# Mutating a minibinder against a Mesorhizobium DUF2285 protein

The target is a DUF2285 domain-containing protein from Mesorhizobium sp.

Target sequence: MEDEDWIDNEAPELAGVTPYDVAHFPTYVVLLMAQDKGIDWRKVARATLNIDPERQPERARRVWASHLARARWLATSGCDRLRSDLLQ

Starting binder: PLSAFLKIGIAFLRYADDGGGGVQAAAELEVMVDNGGYPDDKNKEFLKKIKKAFKKFEEAAAAPPPDDDDDDEIIDFLKELLKIFREYLKAQ

Backbone model:
Amino acid sequence: MEDEDWIDNEAPELAGVTPYDVAHFPTYVVLLMAQDKGIDWRKVARATLNIDPERQPERARRVWASHLARARWLATSGCDRLRSDLLQ
Amino acid sequence: PLSAFLKIGIAFLRYADDGGGGVQAAAELEVMVDNGGYPDDKNKEFLKKIKKAFKKFEEAAAAPPPDDDDDDEIIDFLKELLKIFREYLKAQ
Repeated sequence: MEDEDWIDNEAPELAGVTPYDVAHFPTYVVLLMAQDKGIDWRKVARATLNIDPERQPERARRVWASHLARARWLATSGCDRLRSDLLQ
Repeated sequence: PLSAFLKIGIAFLRYADDGGGGVQAAAELEVMVDNGGYPDDKNKEFLKKIKKAFKKFEEAAAAPPPDDDDDDEIIDFLKELLKIFREYLKAQ
């Protein structure tokens, strides 16, 4: 039950791709797409992060913002580092 | 196996961040699967489901004019993508 929607309050800030990131690539993809479409972050948090923004507004915002930032990093800088780190 | 998943995930991250379409991402991945030797049937099934989802979404966006109340349809599409991706990751 909780395993399907497990998500930390803060995404990793490490320079390399972590196992957490691999497990959450689907989340990262949909967050970036929702942002591109300008979808209300509250709707995104409820639908894709499974956090009720009315019951947990600060957590919903924190999770949404940190994971979106991680997704953007992975899409630009992290992809280059992922290739380098995995070849190690 | 993990390398194929990471390459697929990276391709979608790049297209999502660049504002590109999922149809283009799926097309590039099809080329990678055909040329790169990803023989796993799960990779091909995943790409087929992704292409179908994106094609359906793009047809909806092109035919009916989008408005602010159509967020629910976009949200439903994102939830479908999330499910397809998660099933693929779980199968790895």

All structures and changes in binding described here come from computational prediction, with nothing measured in the lab.

## L2->I + F5->I + I74->A

The model sees little difference between this mutant and the starting binder, which remains the incumbent. Near the binder's N-terminus, I2 loses a faint contact with target V22, and I5 only grazes target V22 and F25, where phenylalanine sat snugly. In helix 4, A74 keeps target I39 but lets go of K37. The interface appears to tolerate this much trimming.

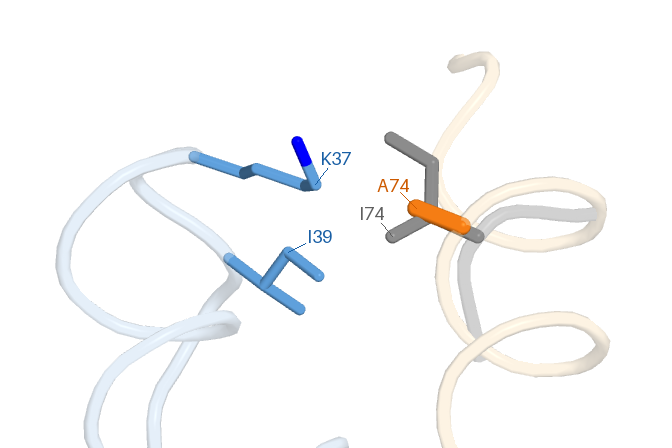
I74->A beside target K37 and I39, with the old side chain gray, the new one orange and target residues blue. Each close-up shows one of several predicted models, with close polar atoms joined by dashes; a bond that most other predictions lack is treated as absent in the text.

## A91->S

The prediction is essentially unchanged, and the incumbent stays. Neither alanine nor serine at this end of helix 4 holds a contact with the target, so the added hydroxyl has no evident partner there.

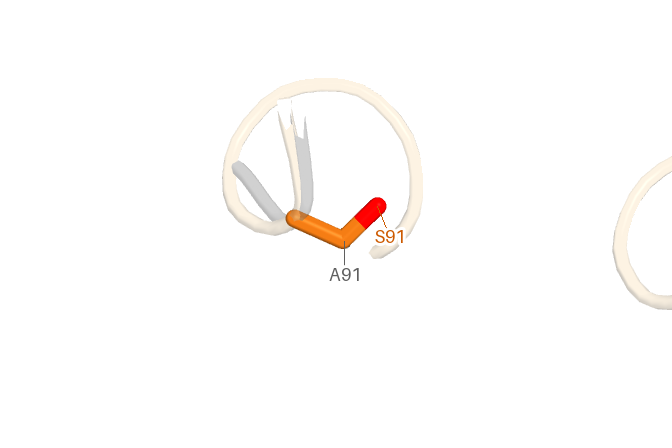
A91->S, with no target residue near enough to draw.

## L6->I + R14->K + K56->E

This mutant comes out level in the prediction and is not kept. In helix 1, I6 adds target V22 to leucine's contact with F25. K14 gives up arginine's salt bridge to target D80 and only brushes A75 and C79, while position 56 in helix 3 stays out of contact. Either a gain and a loss cancel, or neither matters much.

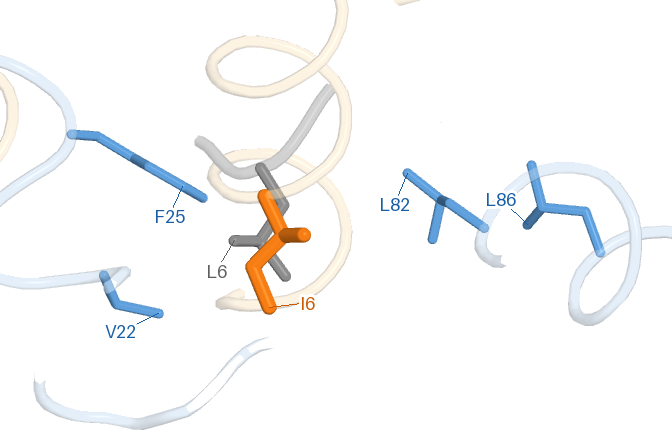
L6->I with target V22, F25, L82 and L86.

## A16->H + L81->R + L89->Y

The modelled interface deteriorates, so the incumbent stands. H16 loses alanine's contact with target L32, and R81 puts a charged side chain against hydrophobic target M33. Y89 trades target A23 for F25, P26 and a hydrogen bond to the V22 backbone. The binder also shifts, pulling its F5 and L13 off target F25. That disturbance of helix 1 may outweigh the new bond, though no single mutation can be blamed.

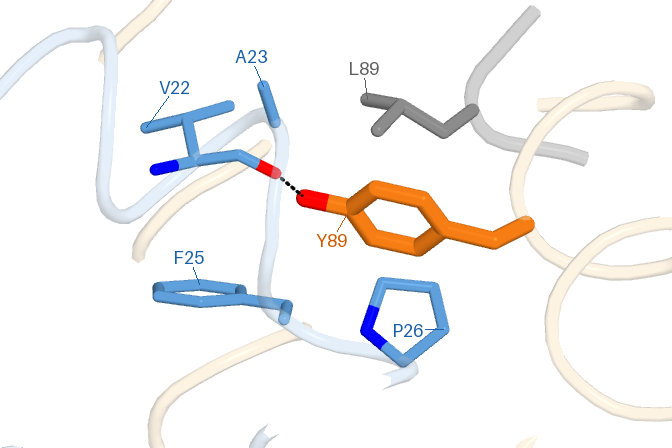
L89->Y with target V22, A23, F25 and P26.

## L2->Q + L6->I + D17->N

This mutant is more likely to bind, by the model, and becomes the incumbent. Q2 has no lasting target contact, but I6 now spans target V22, F25 and L82, and N17 adds target L32 to its contact with A75. A neutral amide plausibly suits those nonpolar neighbors better than a carboxylate. L6->I brought no gain in its earlier combination, so it cannot simply take the credit.

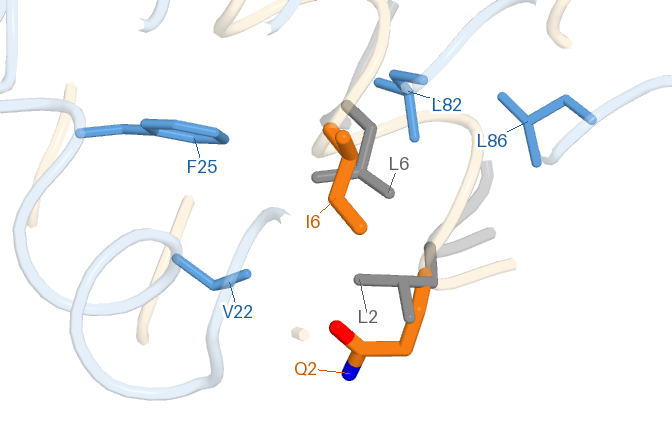
L6->I and L2->Q with target V22, F25, L82 and L86.

## P64->R

The modelled interface holds steady, and the mutation is left behind. Position 64 lies in the loop before helix 4, where neither proline nor arginine engages the target.

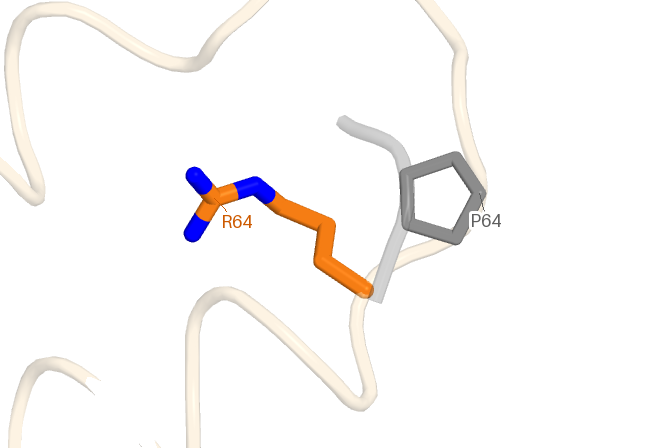
P64->R, with the old binder overlaid on the new pose and no target residue close enough to show.

## R86->K

No real change in binding is expected, and the incumbent keeps its arginine. Lysine at this helix 4 position still lies against target P26 and adds a salt bridge to target D5. Such a pair may earn little because both charges are already well served by water.

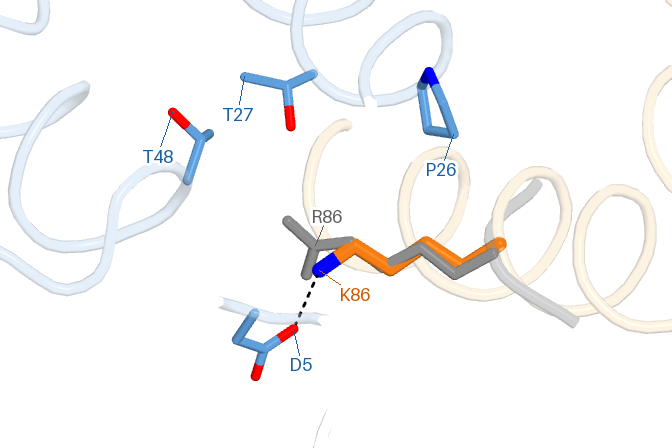
R86->K with target D5, P26, T27 and T48.

## L13->M

Methionine comes out ahead in the prediction and is carried forward. From the middle of helix 1, it touches the same target residues as leucine: F25, Y28, V29, L32, L74 and A75. Nearby, binder F12 gains target V29 and binder A16 gains target M33. The flexible, unbranched side chain may fit this hydrophobic pocket more comfortably and let the helix settle.

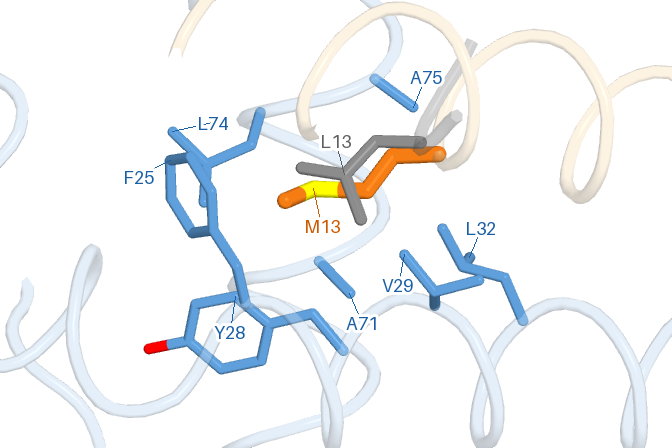
L13->M among target F25, Y28, V29, L32, A71, L74 and A75.

## F5->P + I6->D + F54->H

Together these mutations are expected to hurt, and none is kept. P5 loses target V22 and F25, D6 hardly reaches them, and H54 in helix 3 loses target M33. Proline can disrupt a helix, and aspartate is a poor partner for a nonpolar patch. Any of the three could contribute.

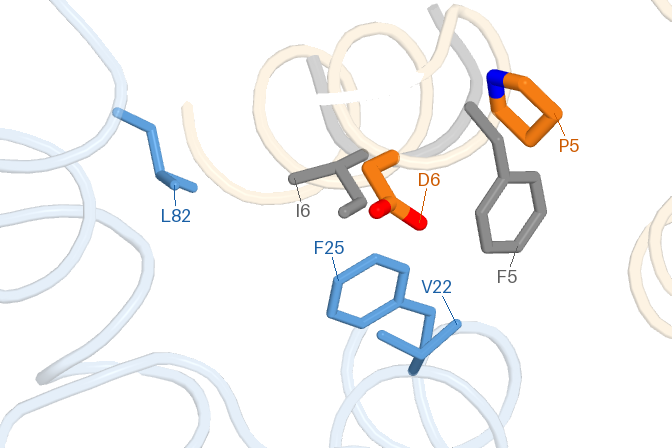
I6->D and F5->P facing target V22, F25 and L82.

## I10->L + R14->G + D69->R

The modelled interface improves, making this mutant the incumbent. L10 keeps target F25 and exchanges C79 for L74, part of the pocket around binder M13. R14 was by now only skimming target A75, and glycine sits lightly against A75, C79 and R83. R69, in the loop, has no steady partner, but nearby binder D72 gains a salt bridge to target K43. A better fit of helix 1 and a less acidic loop are both possible causes.

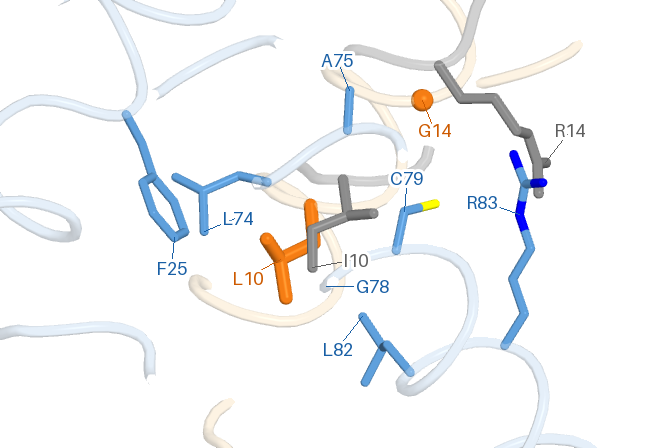
I10->L and R14->G with target F25, L74, A75, C79 and R83.

## F54->H + P64->R + K90->R

The model rates this mutant less likely to bind, and it is dropped. H54 retains only a glancing contact with target M33, R64 remains free, and R90 at the end of helix 4 just reaches target M1. Since P64->R was neutral alone, suspicion falls mainly on replacing the nonpolar ring of F54.

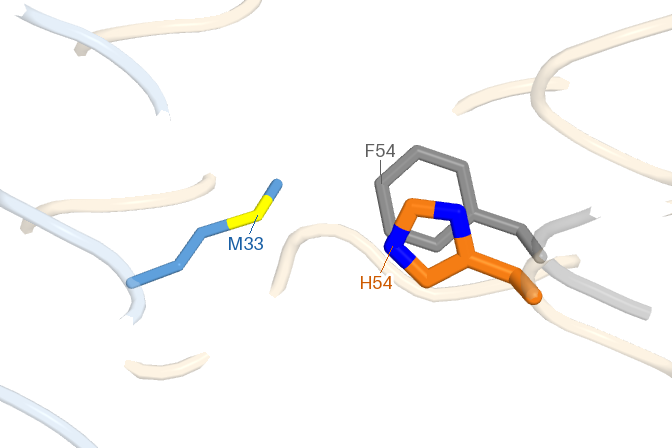
F54->H beside target M33.

## S3->R + G14->M + I74->L

This combination falls behind the incumbent in the prediction and is set aside. R3 only grazes target D85, while M14 rests on target C79. L74 keeps target I39 but loses K37, and binder D71 comes away from target I39 and K43. A74 also lost K37 without a penalty, so added bulk at 14 or the loosened start of helix 4 seems a likelier explanation.

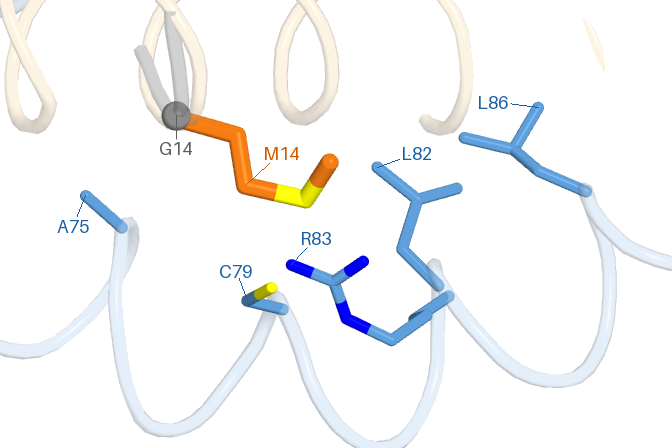
G14->M with target A75, C79, L82, R83 and L86.

## D18->L

On its own, this mutation is expected to hurt, so D18 stays. The helix 1 aspartate lies just within reach of target R83, whereas leucine finds no partner. Farther away, binder D71 loses target I39 and K43, and binder I74 loses K37. A lost attraction to R83 may matter, but so faint a contact does not fully explain the result.

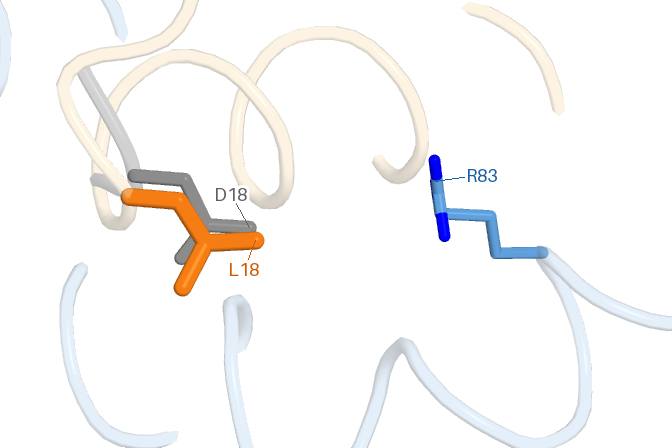
D18->L near target R83.

## F12->Q + P64->R + K90->R

The modelled interface deteriorates sharply, and the incumbent is retained. F12 in helix 1 sat against target V29, while Q12 makes only marginal contact with V29 and M33. R64 is again free, and R90 meets target E4. Both arginines were present in the milder setback with F54->H, which points to the loss of F12. Its ring may support the binder's own core as well as the interface.

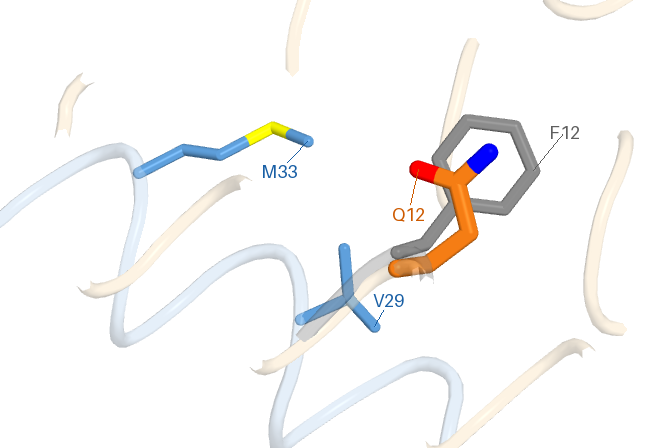
F12->Q with target V29 and M33.

## F54->H + L89->R + K90->R

By the model, binding becomes less likely, and the mutant goes no further. H54 again loses target M33. R89 gives up leucine's contacts with target V22 and P26 but forms a salt bridge to D3 and a hydrogen bond to the A23 backbone, while R90 brushes target D3. Every mutant carrying H54 has fallen behind, although that mutation never appears alone.

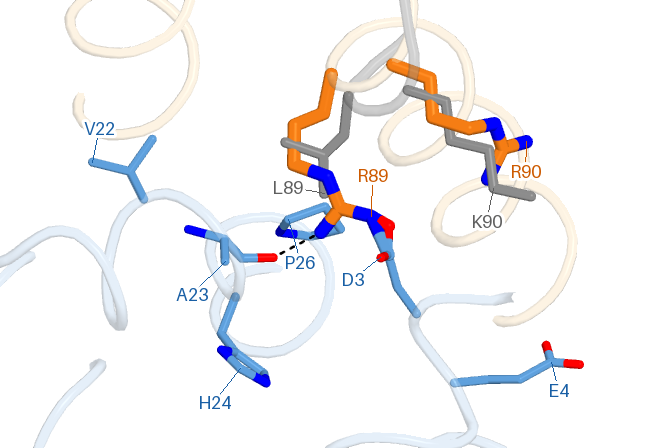
L89->R and K90->R with target D3, E4, V22, A23 and P26.

## F77->W + K79->R + L81->A

These helix 4 mutations come out behind in the prediction and are not adopted. W77 loses phenylalanine's light touch on target M33, and R79 meets target A47 just as lysine did. A81 leaves target M33 and scarcely reaches V30. With the earlier L81->R mutant, this suggests that position 81 needs a sizeable nonpolar side chain, though neither mutant isolates it.

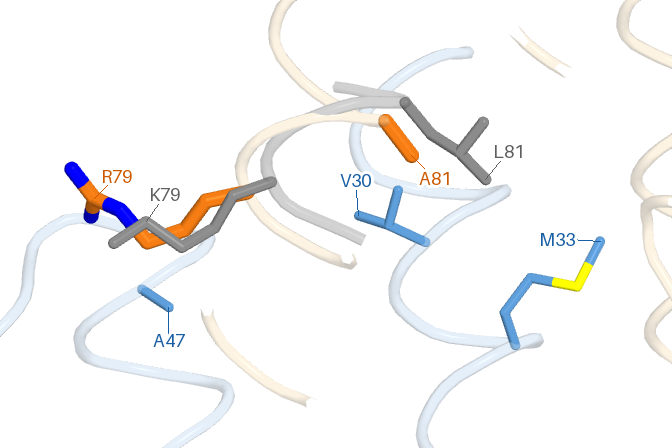
K79->R and L81->A with target V30, M33 and A47.

## A16->V + L89->R + K90->R

The prediction is about even, so the incumbent remains. V16 adds target M33 to alanine's contact with L32. R89 again pairs with target D3 and the A23 backbone, and R90 stays marginal. The same arginines fell behind alongside H54, which further implicates F54->H, although V16 could be offsetting a cost here.

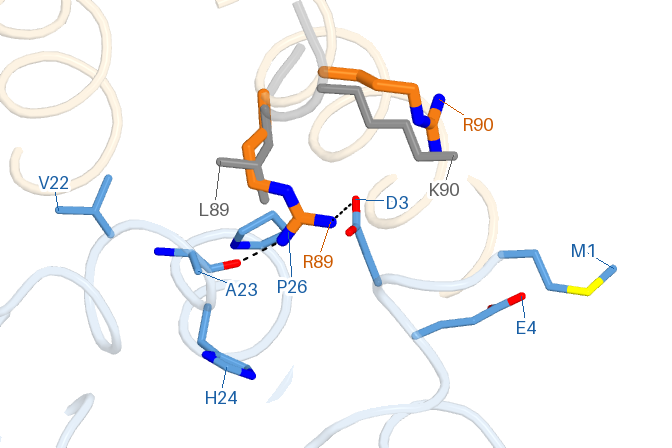
L89->R and K90->R with target M1, D3, V22, A23 and P26.

## The resulting design and what the target favors

The best design carries L2->Q + L6->I + I10->L + L13->M + R14->G + D17->N + D69->R. It is far more likely to bind than the starting binder, by the model, and its interface is predicted with confidence.

Final binder: PQSAFIKIGLAFMGYANDGGGGVQAAAELEVMVDNGGYPDDKNKEFLKKIKKAFKKFEEAAAAPPPDDRDDDEIIDFLKELLKIFREYLKAQ

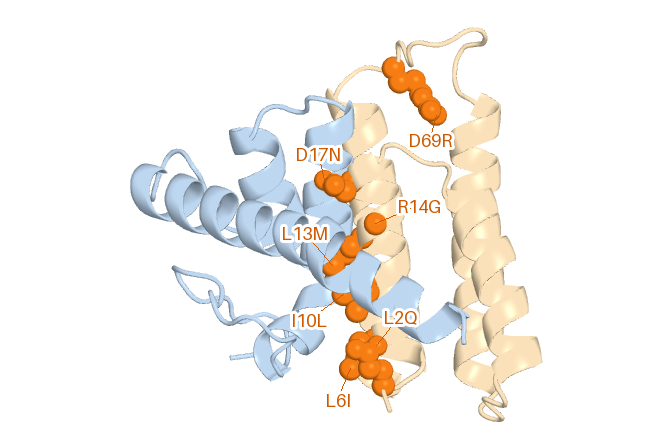
The whole final complex, with the target pale blue, the binder pale orange and side chains that differ from the start as orange spheres.

The predictions favor broad hydrophobic coverage from binder helices 1 and 4. In helix 1, F5, I6 and L10 gather around target F25, while M13 fills the pocket lined by target F25, Y28, L32, L74 and A75. Methionine at 13 is the only improvement traced to a single mutation. Glycine at 14 and neutral asparagine at 17 belong to favorable combinations, and aspartate is preferred to leucine at 18.

Target V29 and M33 appear to want large nonpolar partners, supplied by binder F12, F54 and L81. Along helix 4, binder L78, L82 and F85 extend the coverage to target A34, V30 and P26, though they were never varied. At the edge, acidic binder D67 and D72 pair with target K37 and K43.

The predictions argue against polar replacements at binder 12 and 54 and, less cleanly, against proline at 5, aspartate at 6, and arginine or alanine at 81. New salt bridges from binder 86 or 89 to the target's acidic N-terminus bring no predicted gain, nor do single mutations at the noncontacting positions 64 and 91.